# Minibinder variants against a bacterial SHSP domain-containing protein

Target sequence: MSQANIKIHPLPSGSSEPIKKEVGQLSLDIYQTDKEIVILAPIAGVGKDNINIAITDEVLVIKGTRPLKEQIPEDCYYTKECFWGDFSRSIVLPEEADTQNASASFENNVLEIKIPKKEIERTKIIKIKA

Starting binder sequence: GLRSLSRAEQIAFMYEQLEELERAMEEGGSELFDEAEFAIQKRLRRMVENVDANDDDEEMKQLVNFMAFYFDV

Here is the predicted structure of the unmutated complex.
Amino acid sequence: MSQANIKIHPLPSGSSEPIKKEVGQLSLDIYQTDKEIVILAPIAGVGKDNINIAITDEVLVIKGTRPLKEQIPEDCYYTKECFWGDFSRSIVLPEEADTQNASASFENNVLEIKIPKKEIERTKIIKIKA
Amino acid sequence: GLRSLSRAEQIAFMYEQLEELERAMEEGGSELFDEAEFAIQKRLRRMVENVDANDDDEEMKQLVNFMAFYFDV
């Protein structure tokens, strides 16, 4: 029984693609509250030890690897649509982000990064005492 | 590694990596890079230029660690 020639690869779109096709782009949401900026990224199939986060004053980078533990020949797939391998996402942070106090958690396969806002952006009303 | 290089060598390496990224962005354009990635490249270049101009060893050390992470070096 032949198992060769089941092709599930999409046809190439043209010439060879550059380096960006080797790393998947991590999908995420970013929102704010009065006090903080919150990043949410669902990441299935990845342990927290395979997620790495770096932050500067202006840039946040999330990198990780979703391992496929078995090496499966391409001609054995009936369908191959999931993303496996290295993934990344880079984000420019707004100026009010207090990156020195950022925190991260990974529960239920959702990465949550919380970045407090800097307080110096607020105006205070000062009352003149009689 | 990058951390063991002299300050001048670290600065030169970071500019070299940015030039390679910028060249790739010019060739790939918006088909391969989104607006956020272009914005990040500009900010990375500004950070290198600021550290180069200010001669601040602690800021340089932190930038080197970030760039090593960002470029996988």
């Amino acid at each position: 029984m032949s198992q060769a020639n089941i092709k599930i690869h999409p046809l190439p779109s043209g010439s060879s693609e550059p380096i960006k096709k080797e790393v998947g782009q991590l999908s995420l949401d970013i929102y704010q509250t009065d006090k903080e900026i919150v990043i949410l990224a669902p990441i299935a199939g990845v342990g927290k030890d395979n997620i790495n986060i770096a932050i500067t004053d202006e840039v946040l980078v999330i990198k990780g690897t979703r391992p496929l533990k078995e090496q499966i020949p391409e001609d054995c797939y009936y369908t191959k649509e999931c993303f496996w391998g290295d993934f990344s996402r880079s984000i420019v942070l707004p100026e009010e982000a207090d990156t020195q106090n950022a925190s991260a958690s990974f529960e239920n396969n959702v990465l949550e990064i919380k970045i407090p806002k800097k307080e110096i952006e607020r105006t205070k009303i000062i009352k003149i005492k009689a | 590694g990058l951390r063991s290089l002299s300050r001048a060598e670290q600065i030169a390496f970071m500019y070299e990596q940015l030039e390679e990224l910028e060249r790739a962005m010019e060739e790939g354009g918006s088909e391969l890079f989104d607006e956020a990635e272009f914005a990040i490249q500009k900010r990375l270049r500004r950070m290198v230029e600021n550290v180069d101009a200010n001669d601040d060893d602690e800021e340089m050390k932190q930038l080197v660690n970030f760039m090593a992470f960002y470029f996988d070096v």

All structures and binding effects here are computed and would need confirming by experiment.

## 1. Asp34→Thr

Asp34, in a binder loop, hydrogen-bonds to target Gln25. With Asp34→Thr, predicted binding is greatly improved over the starting design, and this variant becomes the current lead.

Thr34 has no stable partner, but the binder shifts, bringing its Leu32 against target Ile19 and its Phe66 against target Ile55. The gain may come from this added hydrophobic contact.

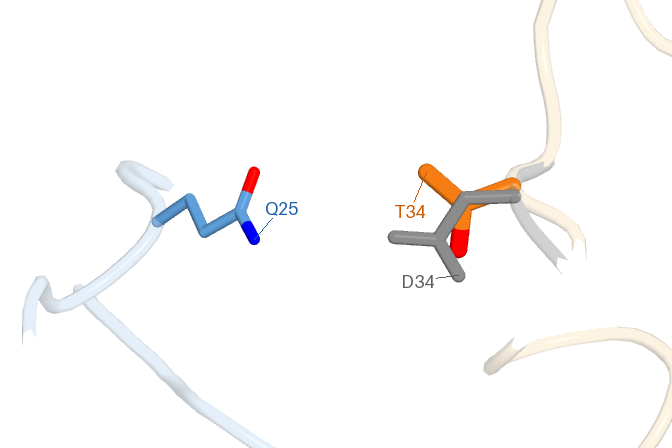
Asp34→Thr beside target Gln25, with the old side chain gray, the new one orange and target residues blue. These views use one predicted model apiece and draw its polar contacts as dashes; the description keeps to bonds found in a majority of the models.

## 2. Phe69→Val

Phe69, in binder helix 3, rests against target Asn52, Ala54, Val61 and Lys63, with a backbone hydrogen bond to Lys63. For Phe69→Val, the model expects binding to rise, and the substitution is kept.

Val69 touches only target Ala54, while binder Ala24 gains contact with target Ile19. A smaller hydrophobic side chain may let the whole binder settle better.

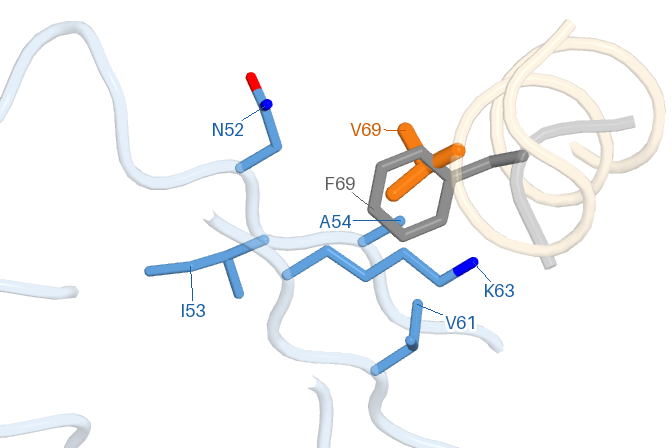
Phe69→Val near target Asn52, Ala54, Val61 and Lys63.

## 3. Glu37→Asp, Ile40→Val, Phe71→Arg

In binder helix 2, Glu37 forms a salt bridge with target Lys20, and Ile40 covers target Val59, Ser90, Ile91 and Val92. Binder Phe71 grazes target Lys63. Under these three substitutions, the interaction is predicted to be strongly disfavoured.

Asp37 hydrogen-bonds to target Ser90 instead, Arg71 finds no lasting partner, and the shifted binder loses its Glu27 and Leu32 contacts with the target's Ile19–Lys20 loop. Releasing that loop may be costly, though this variant cannot apportion blame.

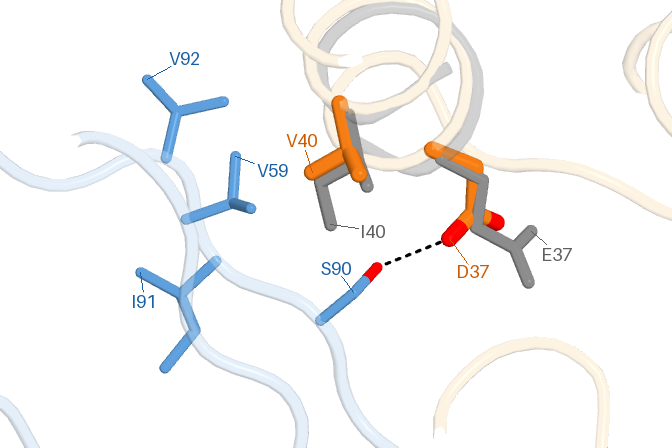
Ile40→Val and Glu37→Asp near target Val59 and Ser90–Val92, with the old binder overlaid on the new pose.

## 4. Arg43→His

Arg43, in binder helix 2, forms a salt bridge with target Glu58 and lies along target Val59 and Val92. When Arg43→His is modelled, the complex is destabilized.

His43 hydrogen-bonds to target Thr56 and Glu58 and still touches Val59, but no longer reaches Val92. Mostly neutral histidine probably cannot replace the charge pair.

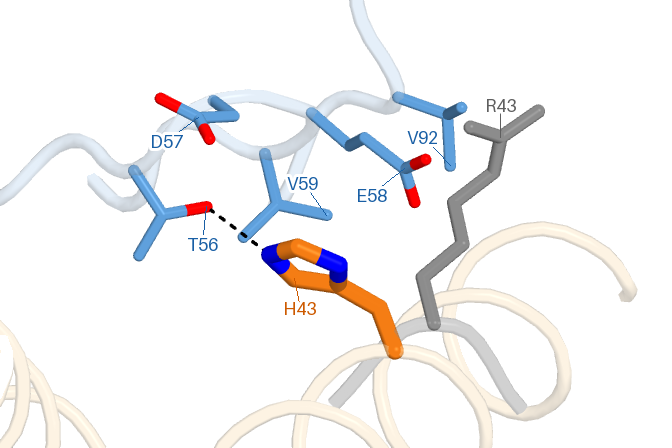
Arg43→His near target Thr56, Glu58, Val59 and Val92.

## 5. Ile40→Thr

Binder Ile40 sits on the target strand residues Val59, Ser90, Ile91 and Val92. There is reason to expect that Ile40→Thr makes binding weaker.

The binder moves, and Thr40 retains only target Ser90, to which it hydrogen-bonds. A hydroxyl seems a poor exchange for covering this largely hydrophobic patch.

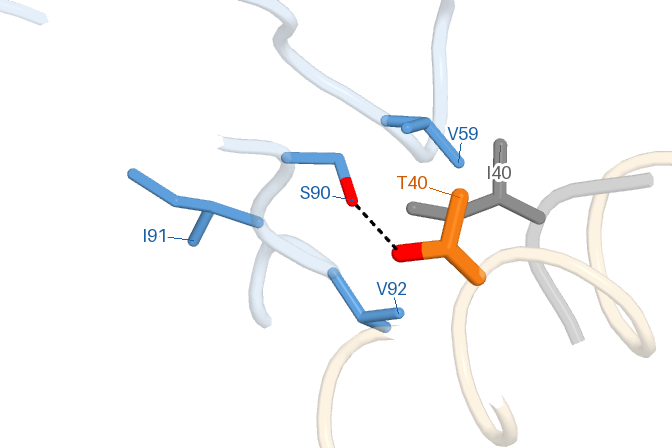
Ile40→Thr with target Val59 and Ser90–Val92.

## 6. Ile40→Val

Ile40→Val shortens the same binder side chain by one carbon over that strand patch. From what the model says, it likely has little effect on binding, so the current lead stands.

Val40 keeps target Val59, Ser90 and Ile91 but loses Val92, while binder Met47 picks up target Val59. Valine and threonine are similar in size, so polarity probably explains the threonine result.

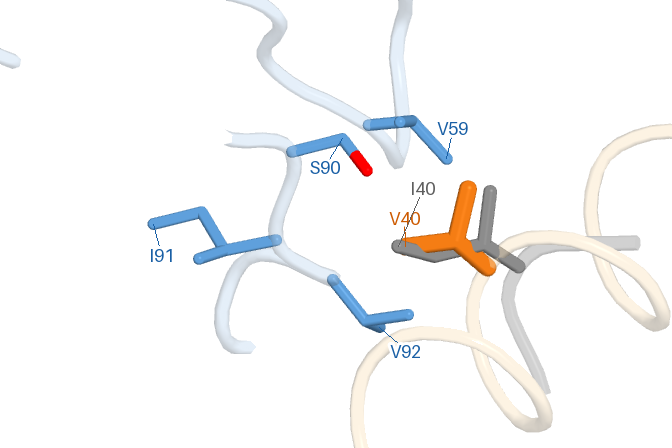
Ile40→Val with target Val59 and Ser90–Val92.

## 7. Glu27→Gln, Leu32→Ala

Binder Glu27, in helix 1, and Leu32, in a loop, both touch target Ile19, and Leu32 makes a backbone hydrogen bond to target Lys20. With both substitutions, predicted binding is much weakened relative to the current lead.

No reliable placement emerges. Alanine may leave target Ile19 poorly covered, but the lost charge at binder position 27 could also matter.

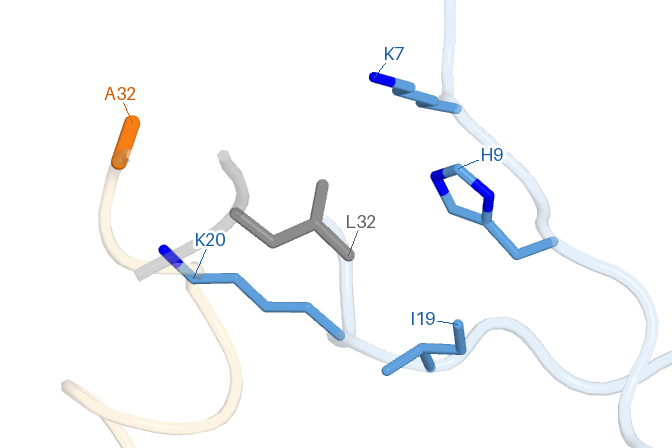
Leu32→Ala overlaid on the earlier pose, near target Ile19 and Lys20.

## 8. Ala24→Leu, Met47→Arg, Phe66→Ile

Binder Ala24 touches target Ile19, binder Met47 meets target Thr56 and Glu58, and binder Phe66 spans target Ala54, Ile55, Thr56, Val59 and Val61. For these substitutions together, the model expects binding to fall sharply.

The complex is too uncertain to read contacts from. Removing the broad aromatic ring is one plausible cause, and crowding at binder position 24 is another.

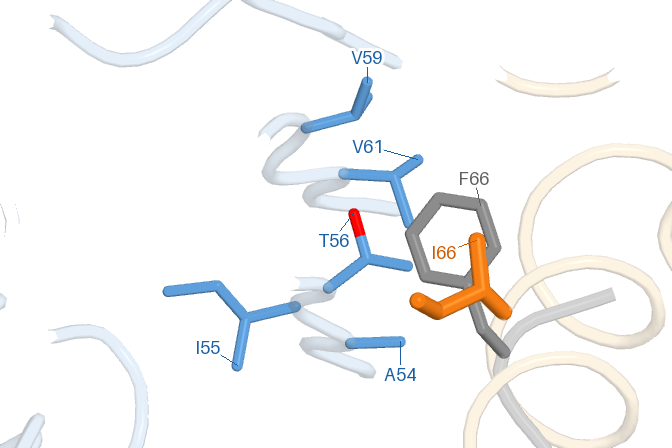
Phe66→Ile overlaid on the earlier pose, near target Ala54–Thr56, Val59 and Val61.

## 9. Arg43→Leu

Binder Arg43 pairs its charge with target Glu58 and leans on target Val59 and Val92. Under Arg43→Leu, the interaction is predicted to be disfavoured.

Leu43 touches the same residues but cannot form the salt bridge. Together with the histidine variant, this suggests that positive charge matters here.

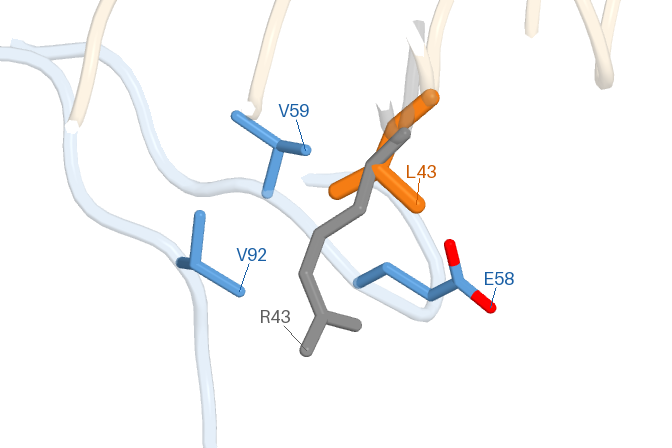
Arg43→Leu with target Glu58, Val59 and Val92.

## 10. Leu32→Trp, Val69→Thr

Binder Leu32 engages target Ile19 and Lys20, and binder Val69 touches target Ala54. When Leu32→Trp and Val69→Thr are modelled, the complex is severely destabilized.

The binder has no dependable position. Tryptophan may be too bulky for the loop, or threonine too polar for the strand surface.

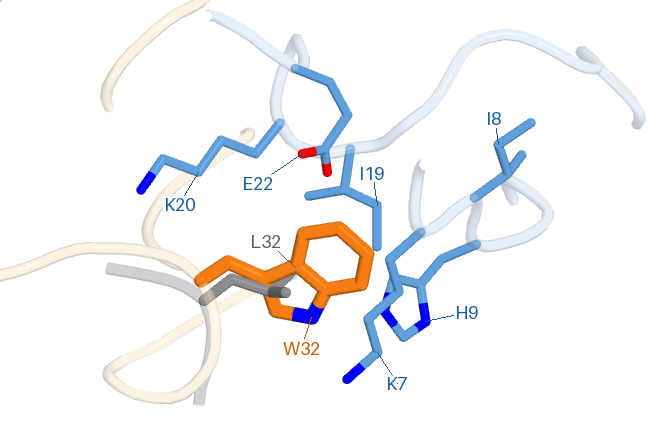
Leu32→Trp overlaid on the earlier pose, near target Lys7, His9, Ile19 and Lys20.

## 11. Glu37→Ala, Met47→His

Binder Glu37 pairs with target Lys20, while Met47, further along helix 2, contacts target Thr56 and Glu58. There is reason to expect that the two substitutions make binding far weaker.

The model cannot place this variant with confidence. Alanine necessarily gives up the salt bridge, a possible cause, but histidine's share is unknown.

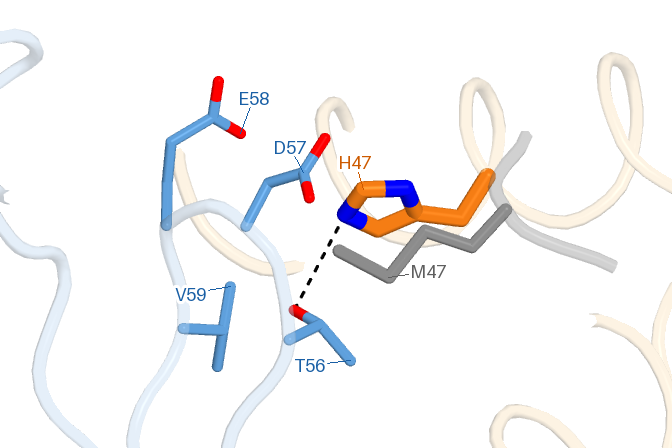
Met47→His beside target Thr56–Val59.

## 12. Ala39→Val, Ile40→Phe

Binder Ala39 just brushes target Val92, and its neighbour Ile40 covers target Val59 and Ser90–Val92. From what the model says, these substitutions likely diminish binding greatly.

Val39 has no persistent contact, and Phe40 retains target Val59, Ser90 and Ile91. Binder Met47 and Phe66 even gain contacts, so the contacts do not explain the drop. The added bulk may cause strain.

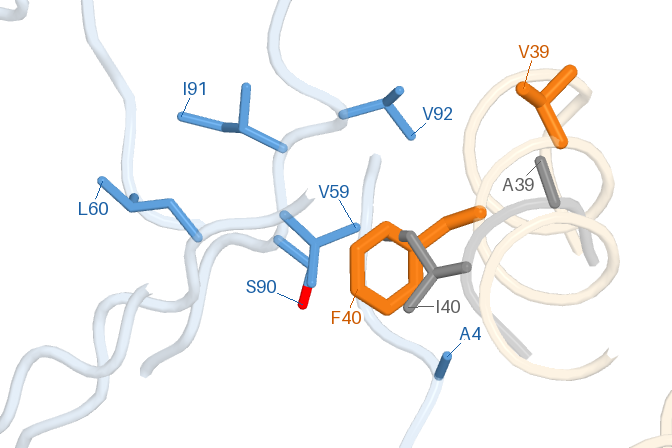
Ile40→Phe and Ala39→Val near target Val59, Leu60 and Ser90–Val92.

## 13. Val69→Glu

Binder Val69 lies against target Ala54. With Val69→Glu, predicted binding is much weakened relative to the current lead.

No trustworthy arrangement is found. Although target Lys63 is nearby, burying a carboxylate against a nonpolar surface probably costs more than any charge attraction returns.

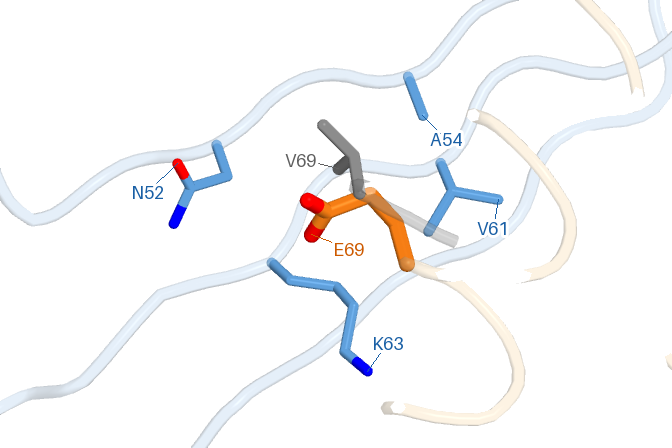
Val69→Glu near target Asn52, Ala54, Val61 and Lys63.

## 14. Met47→Gln, Glu59→Lys

Binder Met47 touches target Thr56 and Glu58, while Glu59, in binder helix 3, has no regular partner. For Met47→Gln with Glu59→Lys, the model expects binding to rise, and both enter the current lead.

Gln47 hydrogen-bonds to target Thr56 and stays against Glu58, and Lys59 forms a salt bridge with target Asp57. Binder Phe66 adds target Leu60, and binder Val69 adds target Lys63. Both substitutions appear to suit this polar, acidic loop, and neither can be credited alone.

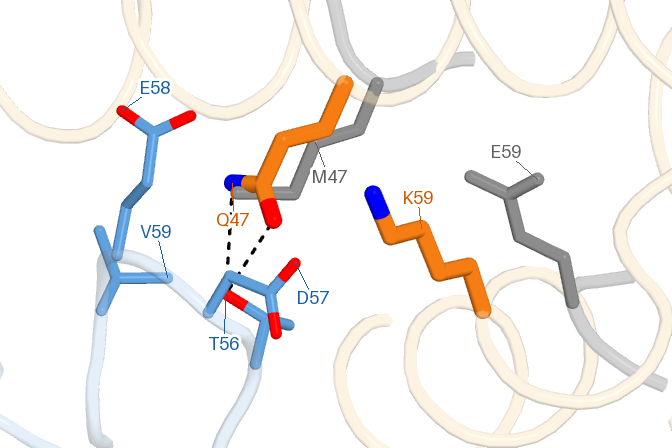
Met47→Gln and Glu59→Lys beside target Thr56–Val59.

## 15. Gln47→Tyr, Val69→Ile, Asp72→Glu

Binder Gln47 hydrogen-bonds to target Thr56, binder Val69 now contacts target Asn52, Ala54, Val61 and Lys63, and binder Asp72 pairs with that lysine. Under this variant, the interaction is predicted to be heavily disfavoured.

Glu72 preserves the salt bridge, but the binder shifts, Tyr47 lacks the hydrogen bond, and Ile69 keeps only target Asn52 and Ala54. The larger side chains may together prevent a close fit.

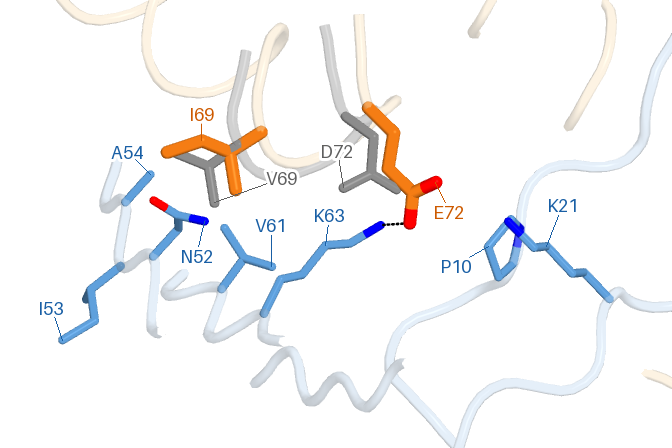
Val69→Ile and Asp72→Glu near target Asn52, Ala54, Val61 and Lys63.

## 16. Ala36→Asp

Ala36, in binder helix 2, makes no consistent target contact. When Ala36→Asp is modelled, the complex is essentially unaffected, and the current lead is retained.

Asp36 only skims target Arg89, perhaps too loosely for the opposite charges to help.

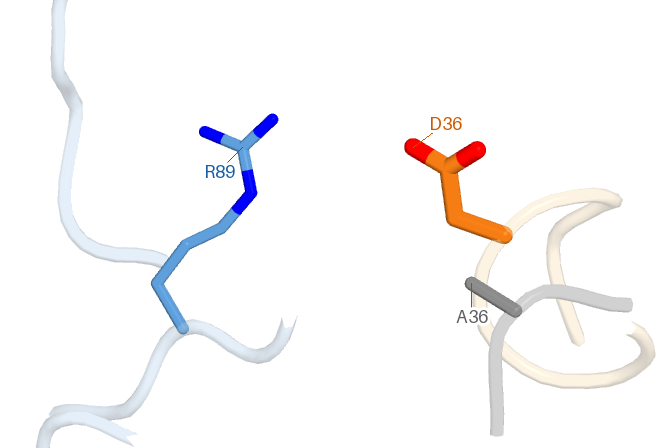
Ala36→Asp beside target Arg89.

## 17. Gln47→His, Phe66→Tyr, Tyr70→Ala

Binder Gln47 bonds to target Thr56, and binder Phe66 covers target Ala54–Thr56 and Val59–Val61. Binder Tyr70 touches target Val61 and has a backbone hydrogen bond to target Lys63. There is reason to expect that these substitutions make binding far weaker.

His47 loses the bond to target Thr56, Tyr66 loses target Ile55, and Ala70 keeps only the backbone bond. The repositioned binder also loses contacts with target Ile19. Several losses probably add up.

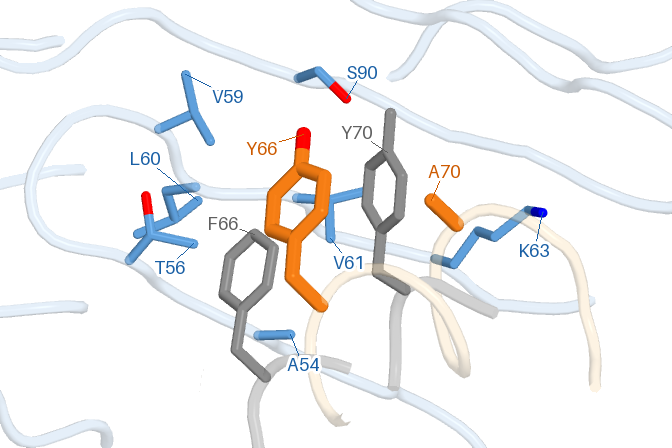
Phe66→Tyr and Tyr70→Ala near target Ala54, Thr56, Val59, Val61 and Lys63.

## 18. Glu35→Ser, Ala36→Asp, Ile40→Val

Binder Glu35 and Ala36 lack stable target contacts, while Ile40 covers target Val59 and Ser90–Val92. From what the model says, the combination likely enhances binding, and it becomes the current lead.

Ser35 remains unengaged, Asp36 forms a salt bridge with target Arg89, Val40 gives up target Val92, and binder Leu44 reaches target Val59. Asp36 and Val40 each changed little alone, so they may cooperate, or removing the Glu35 charge may help.

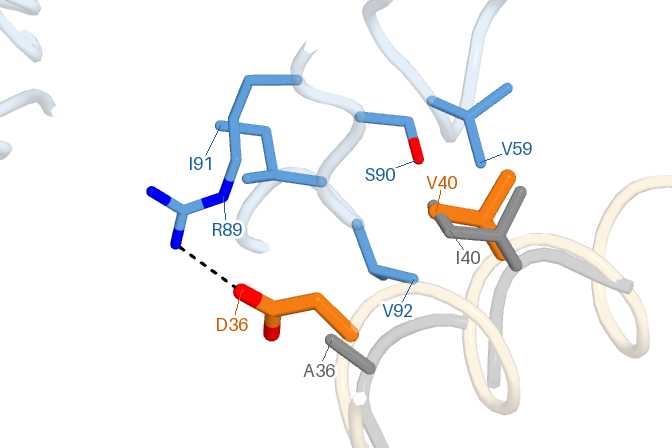
Ile40→Val and Ala36→Asp near target Val59 and Arg89–Val92.

## 19. Tyr70→Thr, Phe71→Asp

Binder Tyr70 contacts target Val61 and Lys63, and binder Phe71 lightly brushes that lysine. With both substitutions, predicted binding is greatly weakened relative to the current lead.

Thr70 keeps both contacts, and Asp71 has no lasting one. Binder Phe66 loses target Leu60, and binder Val69 loses target Val61 and Lys63. The aromatic pair may help seat helix 3.

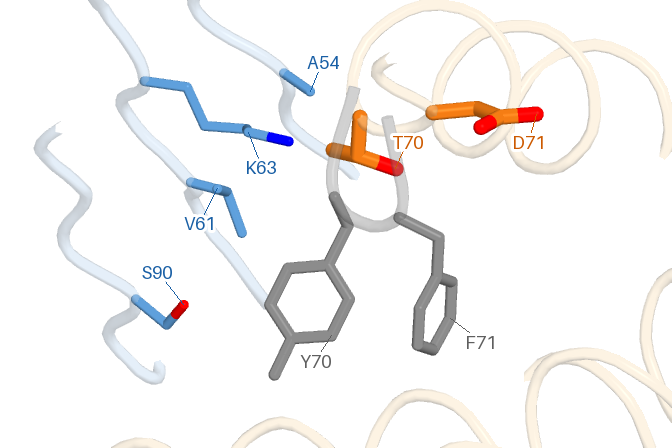
Tyr70→Thr and Phe71→Asp near target Ala54, Val61, Lys63 and Ser90.

## What the target wants from a binder

The best design is variant 18, predicted to bind far better than the start, with a confidently modelled interface. It carries Asp34→Thr, Glu35→Ser, Ala36→Asp, Ile40→Val, Met47→Gln, Glu59→Lys and Phe69→Val.

Final binder sequence: GLRSLSRAEQIAFMYEQLEELERAMEEGGSELFTSDEFAVQKRLRRQVENVDANDDDEKMKQLVNFMAVYFDV

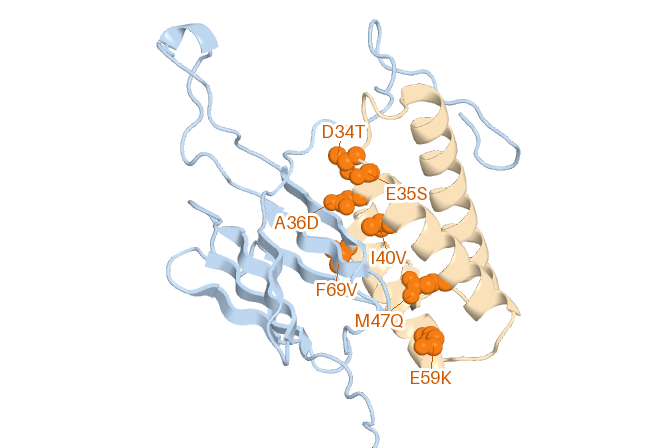
The final complex, with the target pale blue, the binder pale orange and side chains that differ from the start as orange spheres.

The predictions favour hydrophobic cover of the target's strands, with phenylalanine at binder position 66, valine or isoleucine at 40, and valine at 69, beside aromatic residues at 70 and 71. Binder Ala24, Glu27 and Leu32 cover target Ile19, and threonine is preferred to aspartate at nearby position 34.

Around this core, they favour complementary charges. Binder Asp36, Glu37 and Asp72 meet target Arg89, Lys20 and Lys63, respectively. Binder Arg43 and Lys59 meet target Glu58 and Asp57, with binder Gln47 hydrogen-bonding to target Thr56.

Single substitutions argue against a polar side chain at binder position 40, a negative one at 69, and losing the positive charge at 43. Combined substitutions suggest, less certainly, avoiding bulky rings at 40 and 47 and leaving Leu32 and Phe66 unchanged.